The target is a DUF1801 domain-containing protein from a Chloroflexota bacterium.

Target sequence: MSDPVGEAVGDLAVELAEAIEGVASSLDPRPSRGSSDGATVWSIGGSPIASLFAASASFRVGPEIGAAARNTPDAAASPLGRDWVAFSPPRLDGHALDRLVAWFGAAYRRAR

Starting antibody Fv, numbered sequentially along its heavy (H:) and light (L:) chains: VH: QVQLQQSGPELEKPGASVKISCKASGYTFTNYYMNWVKQSHGKSLEWIGLIDSRNGAASYNQKFRGKATLTVDKSSSTAYMDLLSLTSEDSAVYFCARDDYDVPLHGYWGSGTPVTVSS VL: DIELTQSPAIMSASPGEKVTMTCSASSSVLNLHWYQQKSGTSPKRWIYDVDELESGVPGRFSGSGSGNSYSLTISSVEAEDDATYYCQQSRFFKITFGSGTKVEIK

Structure prediction before any mutation:
Amino acid sequence: MSDPVGEAVGDLAVELAEAIEGVASSLDPRPSRGSSDGATVWSIGGSPIASLFAASASFRVGPEIGAAARNTPDAAASPLGRDWVAFSPPRLDGHALDRLVAWFGAAYRRAR
Amino acid sequence: QVQLQQSGPELEKPGASVKISCKASGYTFTNYYMNWVKQSHGKSLEWIGLIDSRNGAASYNQKFRGKATLTVDKSSSTAYMDLLSLTSEDSAVYFCARDDYDVPLHGYWGSGTPVTVSS
Amino acid sequence: DIELTQSPAIMSASPGEKVTMTCSASSSVLNLHWYQQKSGTSPKRWIYDVDELESGVPGRFSGSGSGNSYSLTISSVEAEDDATYYCQQSRFFKITFGSGTKVEIK
């Protein structure tokens, strides 16, 4: 009986990356995808709007949405700053996907 | 009130390992990342790494990869740091620290855990 | 990795003097914070987001800067300001502290 939590986090990180990129690919202009210091970063015009480190996502939604979002399941204060919300759901179910889509969209609209 | 209570001083020999604890109280542990910081006597602060308290994902300073391992136990609201293969260069005070973005902006630091590695 | 170099490493000042210390980054940073550490104690965040004072920090403190050059100024030092001051940046999931400026009040 090894470490099922570690395996679930690894698979979940791929699912989260694919979900974020799926949303990004539907947007025009399409957010660019890159890496910085071990994280995947999505940007508009060089301004970062989302990041993913393992199964720990963050979205640059602004301080008002960020403060409100902390009461949402699986959300947290982000180490990236006050204008970011951290999101690390234990699995990517329909509710988690809805939050991911909404926050990425908010971050995208804020940055345009 | 937010408190970060760290385990007591450690005296170890070279080659040993040590596990330092940081028990959080006064807030929801899983709503914040935890950081670890090293300070050798009379020297500057060195960031070791941070950990997502919800899923255990950790990001490390390159200098501490292979030296430090960060873990969390959500059920006890406790963060841990293991230091491996101790040398005299590991003698320092080690702090756990939480950034506070939800309440008037006030960083919370543990009181520190001294580790002494003697020949 | 981003390096933060602080100057001066050590400075002395008499009560009432204005002091300024600097923090230089090896490349542009997204945001910068300052910590105060008194001897034998844990560091405390002092200034956040370049120029925002933490609650309880006296108004004689100020922060400024952008890009890769930042400063902390004390307009009129007091004996209680005897401490070491560190700048700190974060870039995504990596954090760097500066080398520190020790302020000794005579």

All structures and binding effects described here are computed, and only experiments could confirm them.

Step 1 changes H:Ala57 to Ser, and computed binding falls steeply. In the starting design, which is the first reference, this CDR-H2 alanine rests against Phe53 on a strand of the target. Serine adds a hydroxyl that may be poorly accommodated beside the aromatic ring, but the variant cannot be placed reliably enough to tell. Alanine stays.

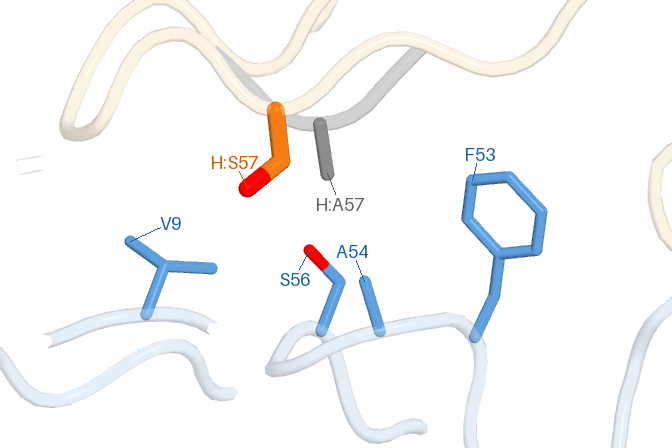
H:Ala57 to Ser, overlaid on the reference pose near target Phe53, Ala54 and Ser56, with the old side chain gray, the new one orange and target residues blue. Dashes in these pictures mark polar contacts in a single prediction; the description keeps to bonds found in a majority of the models.

Step 2, L:Phe93 to Met, gives a large predicted loss. The CDR-L3 phenylalanine lies among the target's Ala39, Phe53, Pro79 and Leu80, whereas methionine reaches only Phe53. Elsewhere, the salt bridge from H:Arg54 to target Asp74 disappears. Both side chains are hydrophobic, so the result suggests that this patch also needs the breadth and rigidity of a ring.

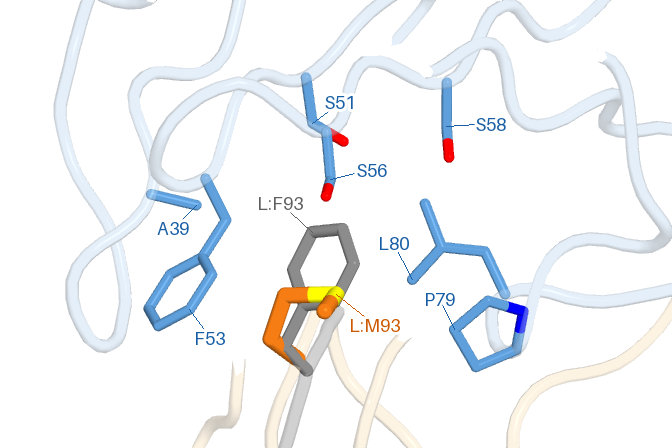
L:Phe93 to Met, with target Ala39, Phe53, Pro79 and Leu80.

Step 3 combines H:Leu50 to Gln, L:Phe92 to Leu and L:Phe93 to Leu, and scores far below the reference. H:Leu50 only grazes target Pro79, but L:Phe92 covers the target's Ser36, Val41, Pro48, Ser51 and Leu80, next to the patch held by L:Phe93. Shrinking both rings plausibly leaves this surface underfilled, although no dependable pose emerges and the substitutions cannot be judged separately.

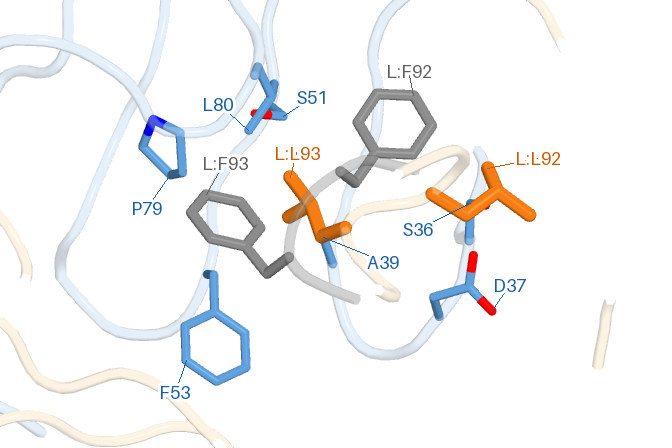
L:Phe92 to Leu and L:Phe93 to Leu, overlaid on the reference pose near target Ser36, Phe53, Pro79 and Leu80.

In step 4, H:Tyr32 to Gly, H:Asn55 to Glu and H:Tyr101 to Met together send computed binding sharply down. In the reference, both tyrosines touch target Ala77, and H:Tyr101 extends to Gly81 and Arg82. H:Asn55 hydrogen-bonds to target Ser56 and the backbone of Ala55. Glycine removes a side chain altogether, and glutamate cannot donate a hydrogen bond as an amide can. Either could matter, but the variant's position on the target is uncertain.

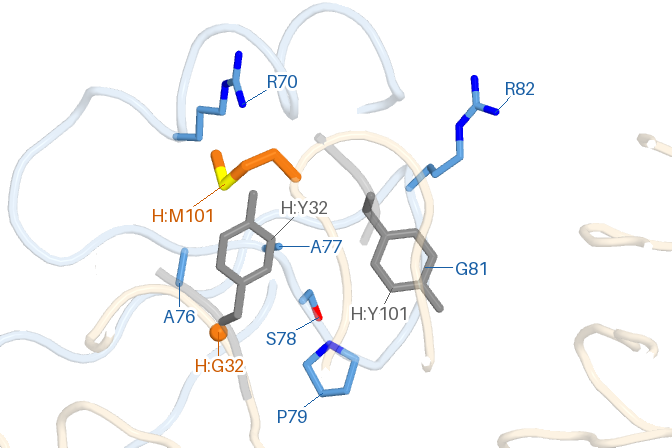
H:Tyr101 to Met and H:Tyr32 to Gly, overlaid on the reference pose near target Ala77, Gly81 and Arg82.

Step 5 takes L:Phe93 to Tyr, for a predicted gain. The ring keeps its contacts with target Ala39, Phe53, Pro79 and Leu80, while the new hydroxyl hydrogen-bonds to Ser51 and Ser58. Tyrosine appears to suit a hydrophobic patch bordered by serines, since it supplies a polar partner without giving up any packing. This variant becomes the reference.

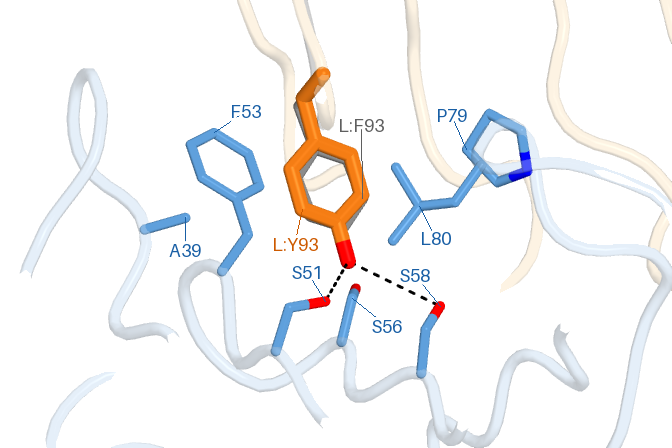
L:Phe93 to Tyr, with target Ser51, Phe53, Ser58, Pro79 and Leu80.

With H:Asn55 to Thr in step 6, computed binding drops a long way. Threonine retains the hydrogen bond to target Ser56 but loses the one to the Ala55 backbone, and a new bond from H:Arg54 to the backbone of target Ala75 evidently does not compensate. The shorter, branched side chain may fit this loop less well than asparagine, which is retained.

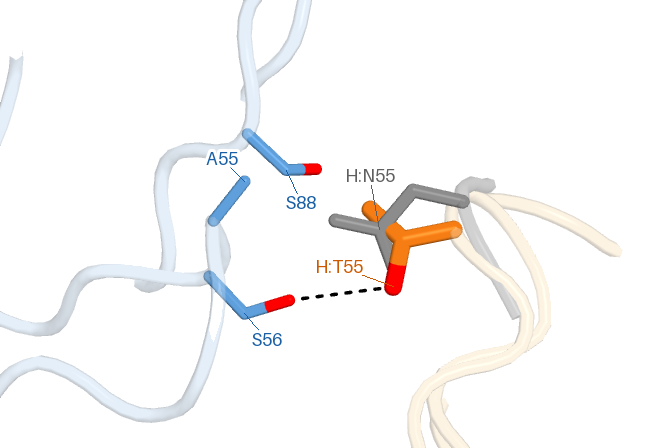
H:Asn55 to Thr, with target Ala55, Ser56 and Ser88.

Step 7 tries H:Asn31 to Ser, H:Asn55 to Thr and H:Tyr101 to Pro, and the predicted loss is large. No trustworthy pose results. The threonine was already costly alone and could account for the outcome. Proline also replaces a ring that lay against target Arg82 and may constrain CDR-H3. H:Asn31 bonds to target Ala77 through its backbone, which serine could in principle do too.

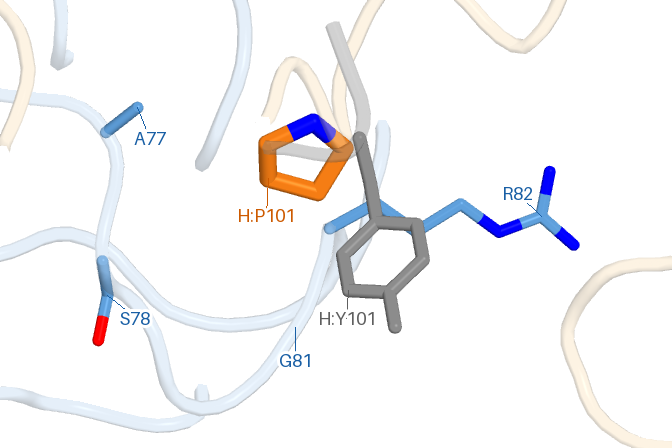
H:Tyr101 to Pro, with target Ala77, Gly81 and Arg82.

Step 8 alters CDR-H2 with H:Asp52 to Tyr, H:Arg54 to Thr and H:Ala57 to Gln, and lands far below the reference in computed binding. Aspartate's hydrogen bonds to target Ser56 and Ser88 give way to tyrosine packing against Ser56, Pro79 and Ala86. Threonine still touches Asp74 and Ser88 but cannot form the salt bridge, and glutamine leaves Phe53 for Val9 and Ala54. H:Tyr33 and L:Ser90 gain contacts along the target's Ala77 to Pro79 stretch, yet the additions seem a poor exchange for well-matched polar pairs.

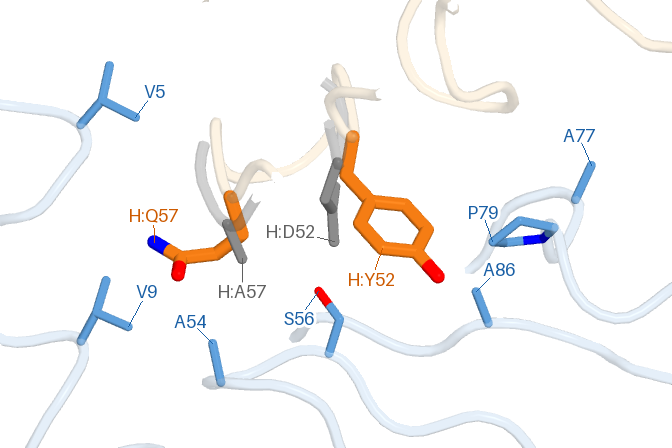
H:Ala57 to Gln and H:Asp52 to Tyr, with target Val9, Ala54, Ser56, Pro79 and Ala86.

Step 9 changes L:Tyr93 to Arg, and computed binding goes down heavily. The variant has no well-defined pose. Arginine can donate hydrogen bonds, but it would probably bring a charge and a flexible chain into the nonpolar space around target Phe53, Pro79 and Leu80 that the tyrosine ring fills.

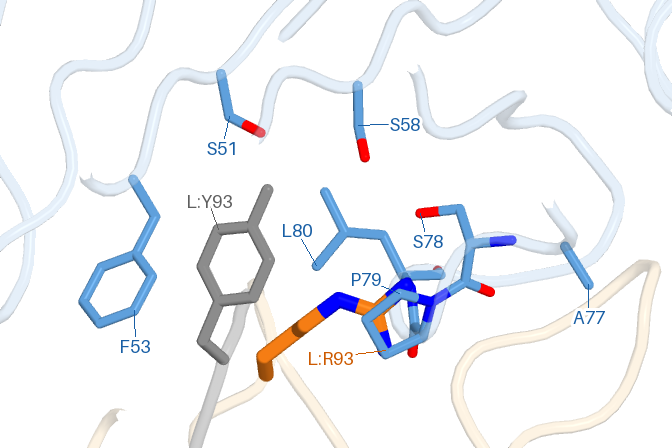
L:Tyr93 to Arg, overlaid on the reference pose near target Ser51, Phe53, Pro79 and Leu80.

Step 10 pairs H:Asn31 to Ser with H:Tyr33 to Trp in CDR-H1, and computed binding goes up. Serine preserves the backbone-to-backbone hydrogen bond with target Ala77. Tryptophan keeps tyrosine's contact with Pro79 and also reaches Ser56. The wider ring is a plausible source of the gain, though neither substitution is tested alone. Both pass into the new reference.

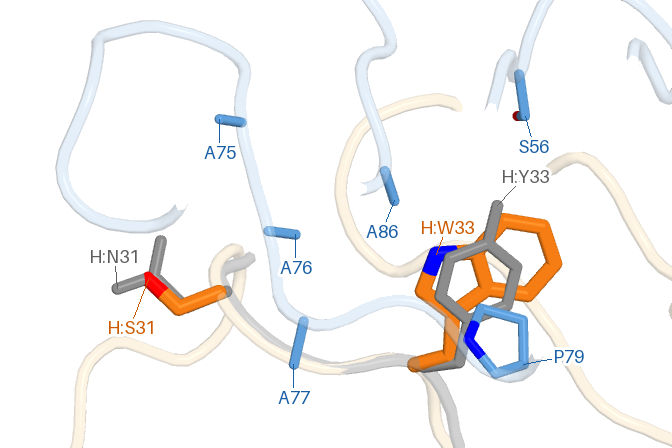
H:Tyr33 to Trp and H:Asn31 to Ser, with target Ser56, Ala77 and Pro79.

Step 11, H:Tyr101 to Gln, leaves predicted binding essentially unchanged. In this reference the tyrosine touches only target Gly81. Glutamine touches Gly81 and Pro79, while H:Val103 settles against Arg82. An aromatic ring thus seems dispensable here, but with no clear benefit the substitution is not carried forward.

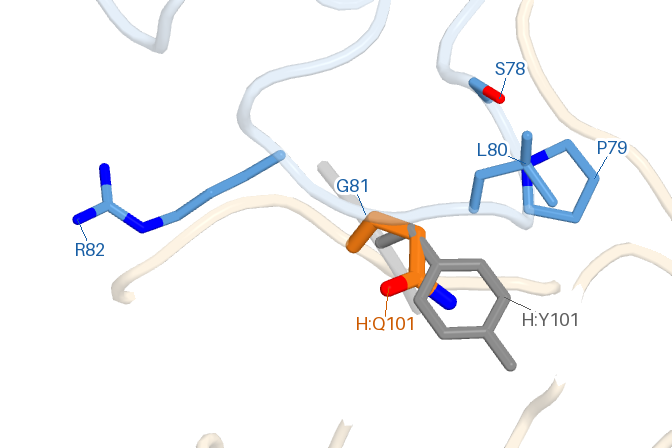
H:Tyr101 to Gln, with target Pro79, Gly81 and Arg82.

In step 12, H:Asp52 to Phe and H:Asn55 to Arg bring a large predicted loss. Phenylalanine meets target Ala76 and Ser88 but cannot replace aspartate's hydrogen bonds. Arginine gives up asparagine's bond to Ser56, instead touching Val9, Ala55 and Ser88 and bonding to the backbones of Ser88 and Pro89. L:Asp49 gains contact with target Arg82, but H:Arg54 loses both Ser88 and its salt bridge to Asp74, and H:Ala57 leaves Phe53. As in step 8, bulkier side chains appear to unseat CDR-H2.

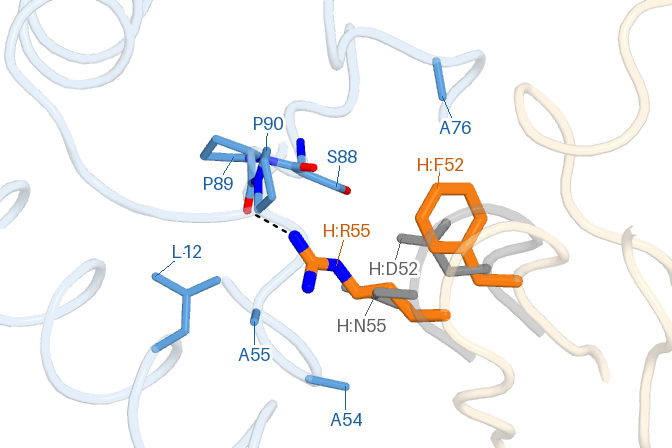
H:Asn55 to Arg and H:Asp52 to Phe, with target Ala55, Ala76, Ser88 and Pro89.

Step 13 introduces L:Val50 to Thr, L:Tyr93 to Phe and L:Lys94 to Thr, and scores below the reference. L:50 has no lasting contact with the target in either form. L:Thr94 stays against target Asp37 and adds a hydrogen bond to it, and H:Asn55 recovers its bond to the Ala55 backbone, which this reference lacks. Phenylalanine keeps the ring contacts but loses the hydrogen bond to target Ser51. The missing hydroxyl is a likely contributor, in agreement with step 5, though the other substitutions may share the cost.

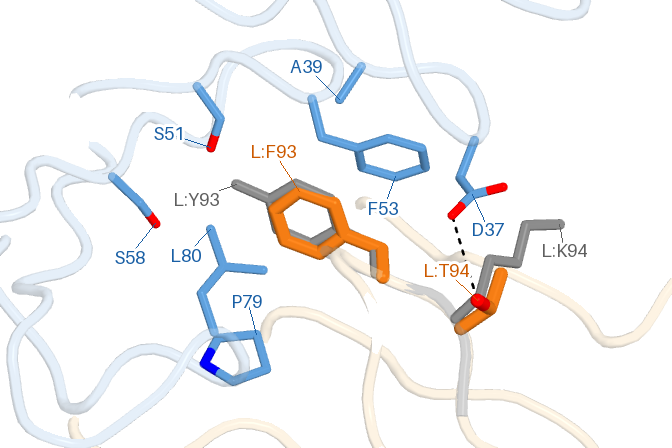
L:Tyr93 to Phe and L:Lys94 to Thr, with target Asp37, Ser51, Phe53 and Leu80.

Step 14 makes the substitutions H:Ser59 to Tyr, H:Asp102 to Glu and L:Tyr93 to Arg, and computed binding plunges. In the reference, H:Ser59 adjoins target Phe53 and H:Asp102 forms a salt bridge with Arg70 on a target helix. Tyrosine could crowd the former site, and glutamate lengthens the acid at the latter. However, the pose is unresolved and the arginine was damaging by itself, so little can be concluded about the heavy-chain changes.

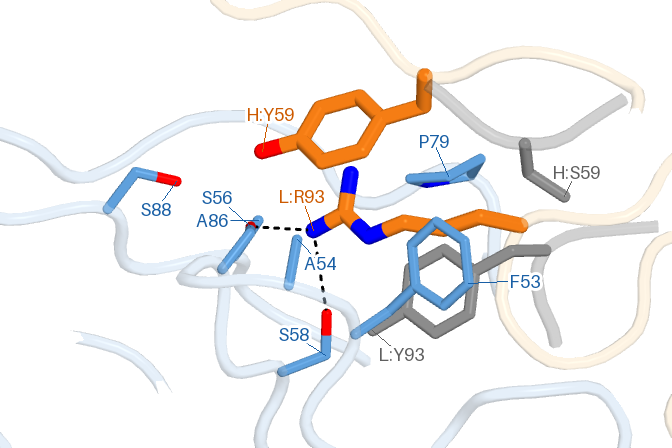
L:Tyr93 to Arg and H:Ser59 to Tyr, with target Phe53, Ser56, Ser58 and Pro79.

Step 15 combines H:Tyr101 to Leu, H:Val103 to Ser and L:Asn31 to Gln, and scores above the reference. Leucine lies against target Arg82, where tyrosine touched Gly81. H:103 makes no steady contact before or after, and the longer amide at L:31 brushes Pro79 and Leu80 as well as Gly81. Leucine may suit the aliphatic part of the arginine side chain, but a salt bridge between L:Asp49 and Arg82 is lost, and the contacts do not clearly explain the predicted gain. All three substitutions enter the reference.

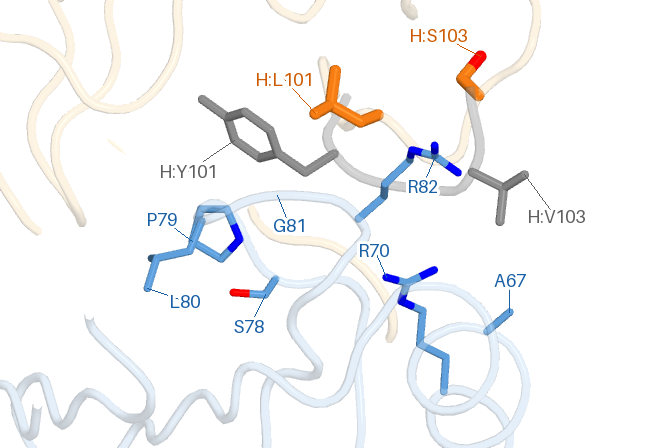
H:Tyr101 to Leu and H:Val103 to Ser, with target Arg70, Pro79, Gly81 and Arg82.

In step 16, H:Ala57 to Pro lowers computed binding. Proline keeps the contact with target Phe53 and adds Ala54, while H:Leu101 picks up Gly81, so lost contacts do not account for the decline. Proline's restricted backbone may strain CDR-H2. Taken with the serine result, this suggests that the position prefers a small nonpolar residue with an ordinary backbone, and alanine remains.

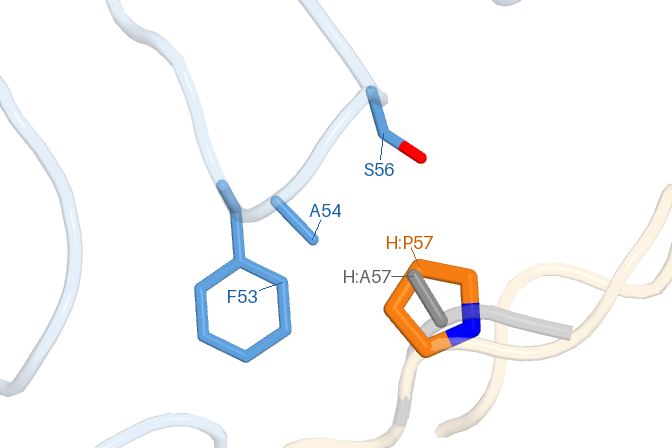
H:Ala57 to Pro, with target Phe53, Ala54 and Ser56.

Step 17, L:Arg91 to Tyr, scores about level with the reference. Arginine only skims target Ser36 and Asp37, and tyrosine skims just Ser36. Elsewhere, H:Leu101 touches target Gly81, L:Phe92 touches Ser51 and the L:Asp49 salt bridge to Arg82 returns, with no clear net effect. The position seems peripheral, and the substitution is not adopted.

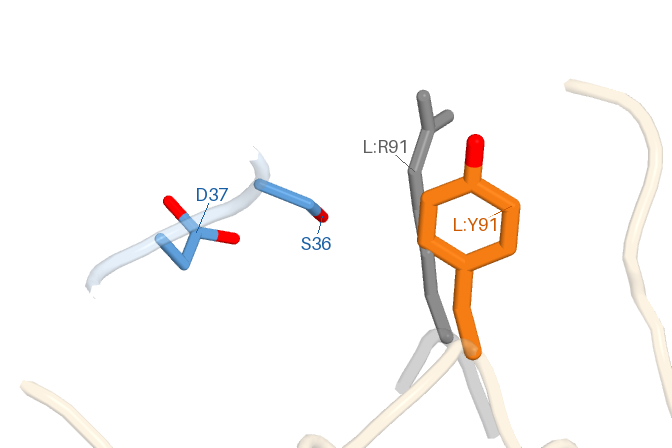
L:Arg91 to Tyr, with target Ser36 and Asp37.

The best design is therefore the one from step 15, with a confidently modelled interface and predicted binding far above that of the start. It carries H:Ser31, H:Trp33, H:Leu101, H:Ser103, L:Gln31 and L:Tyr93.

Final sequence: VH: QVQLQQSGPELEKPGASVKISCKASGYTFTSYWMNWVKQSHGKSLEWIGLIDSRNGAASYNQKFRGKATLTVDKSSSTAYMDLLSLTSEDSAVYFCARDDLDSPLHGYWGSGTPVTVSS VL: DIELTQSPAIMSASPGEKVTMTCSASSSVLQLHWYQQKSGTSPKRWIYDVDELESGVPGRFSGSGSGNSYSLTISSVEAEDDATYYCQQSRFYKITFGSGTKVEIK

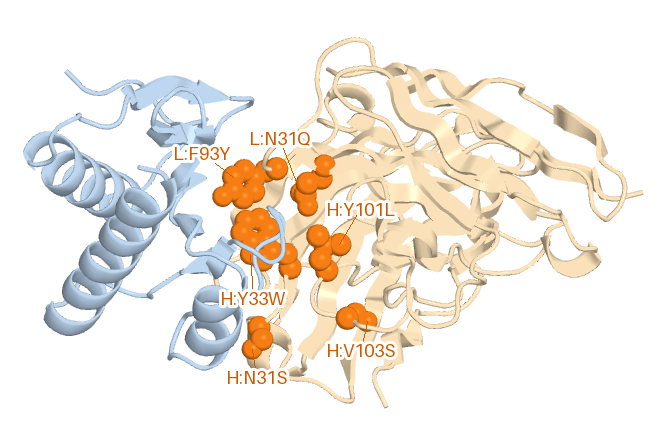
The whole final complex, with the target pale blue, the binder pale orange and side chains that differ from the start shown as orange spheres.

Against this target, the predictions favor aromatic side chains in CDR-L3. The clearest case is tyrosine at L:93, whose ring fills the space among target Ala39, Phe53, Pro79 and Leu80 while its hydroxyl reaches Ser51. Beside it, L:Phe92 covers Val41, Pro48 and Leu80. Methionine and arginine at L:93 are best avoided.

In CDR-H2 they favor the existing polar network: H:Asp52 with target Ser56 and Ser88, H:Arg54 with Asp74, and H:Asn55 with Ser56 and the Ala55 backbone. H:Ala57 should stay small and nonpolar against Phe53. Threonine at H:55, serine or proline at H:57, and combinations that put aromatic bulk at H:52 all lower computed binding, even when they add contacts.

The interface is completed by H:Trp33 against target Pro79 and Ser56, the H:31 backbone and H:Tyr32 at Ala77, and the salt bridge from H:Asp102 to Arg70, though the separate worth of each is untested. H:101 and L:91 appear more tolerant, and the predictions leave room to vary them while the aromatic patch and the CDR-H2 network stay intact.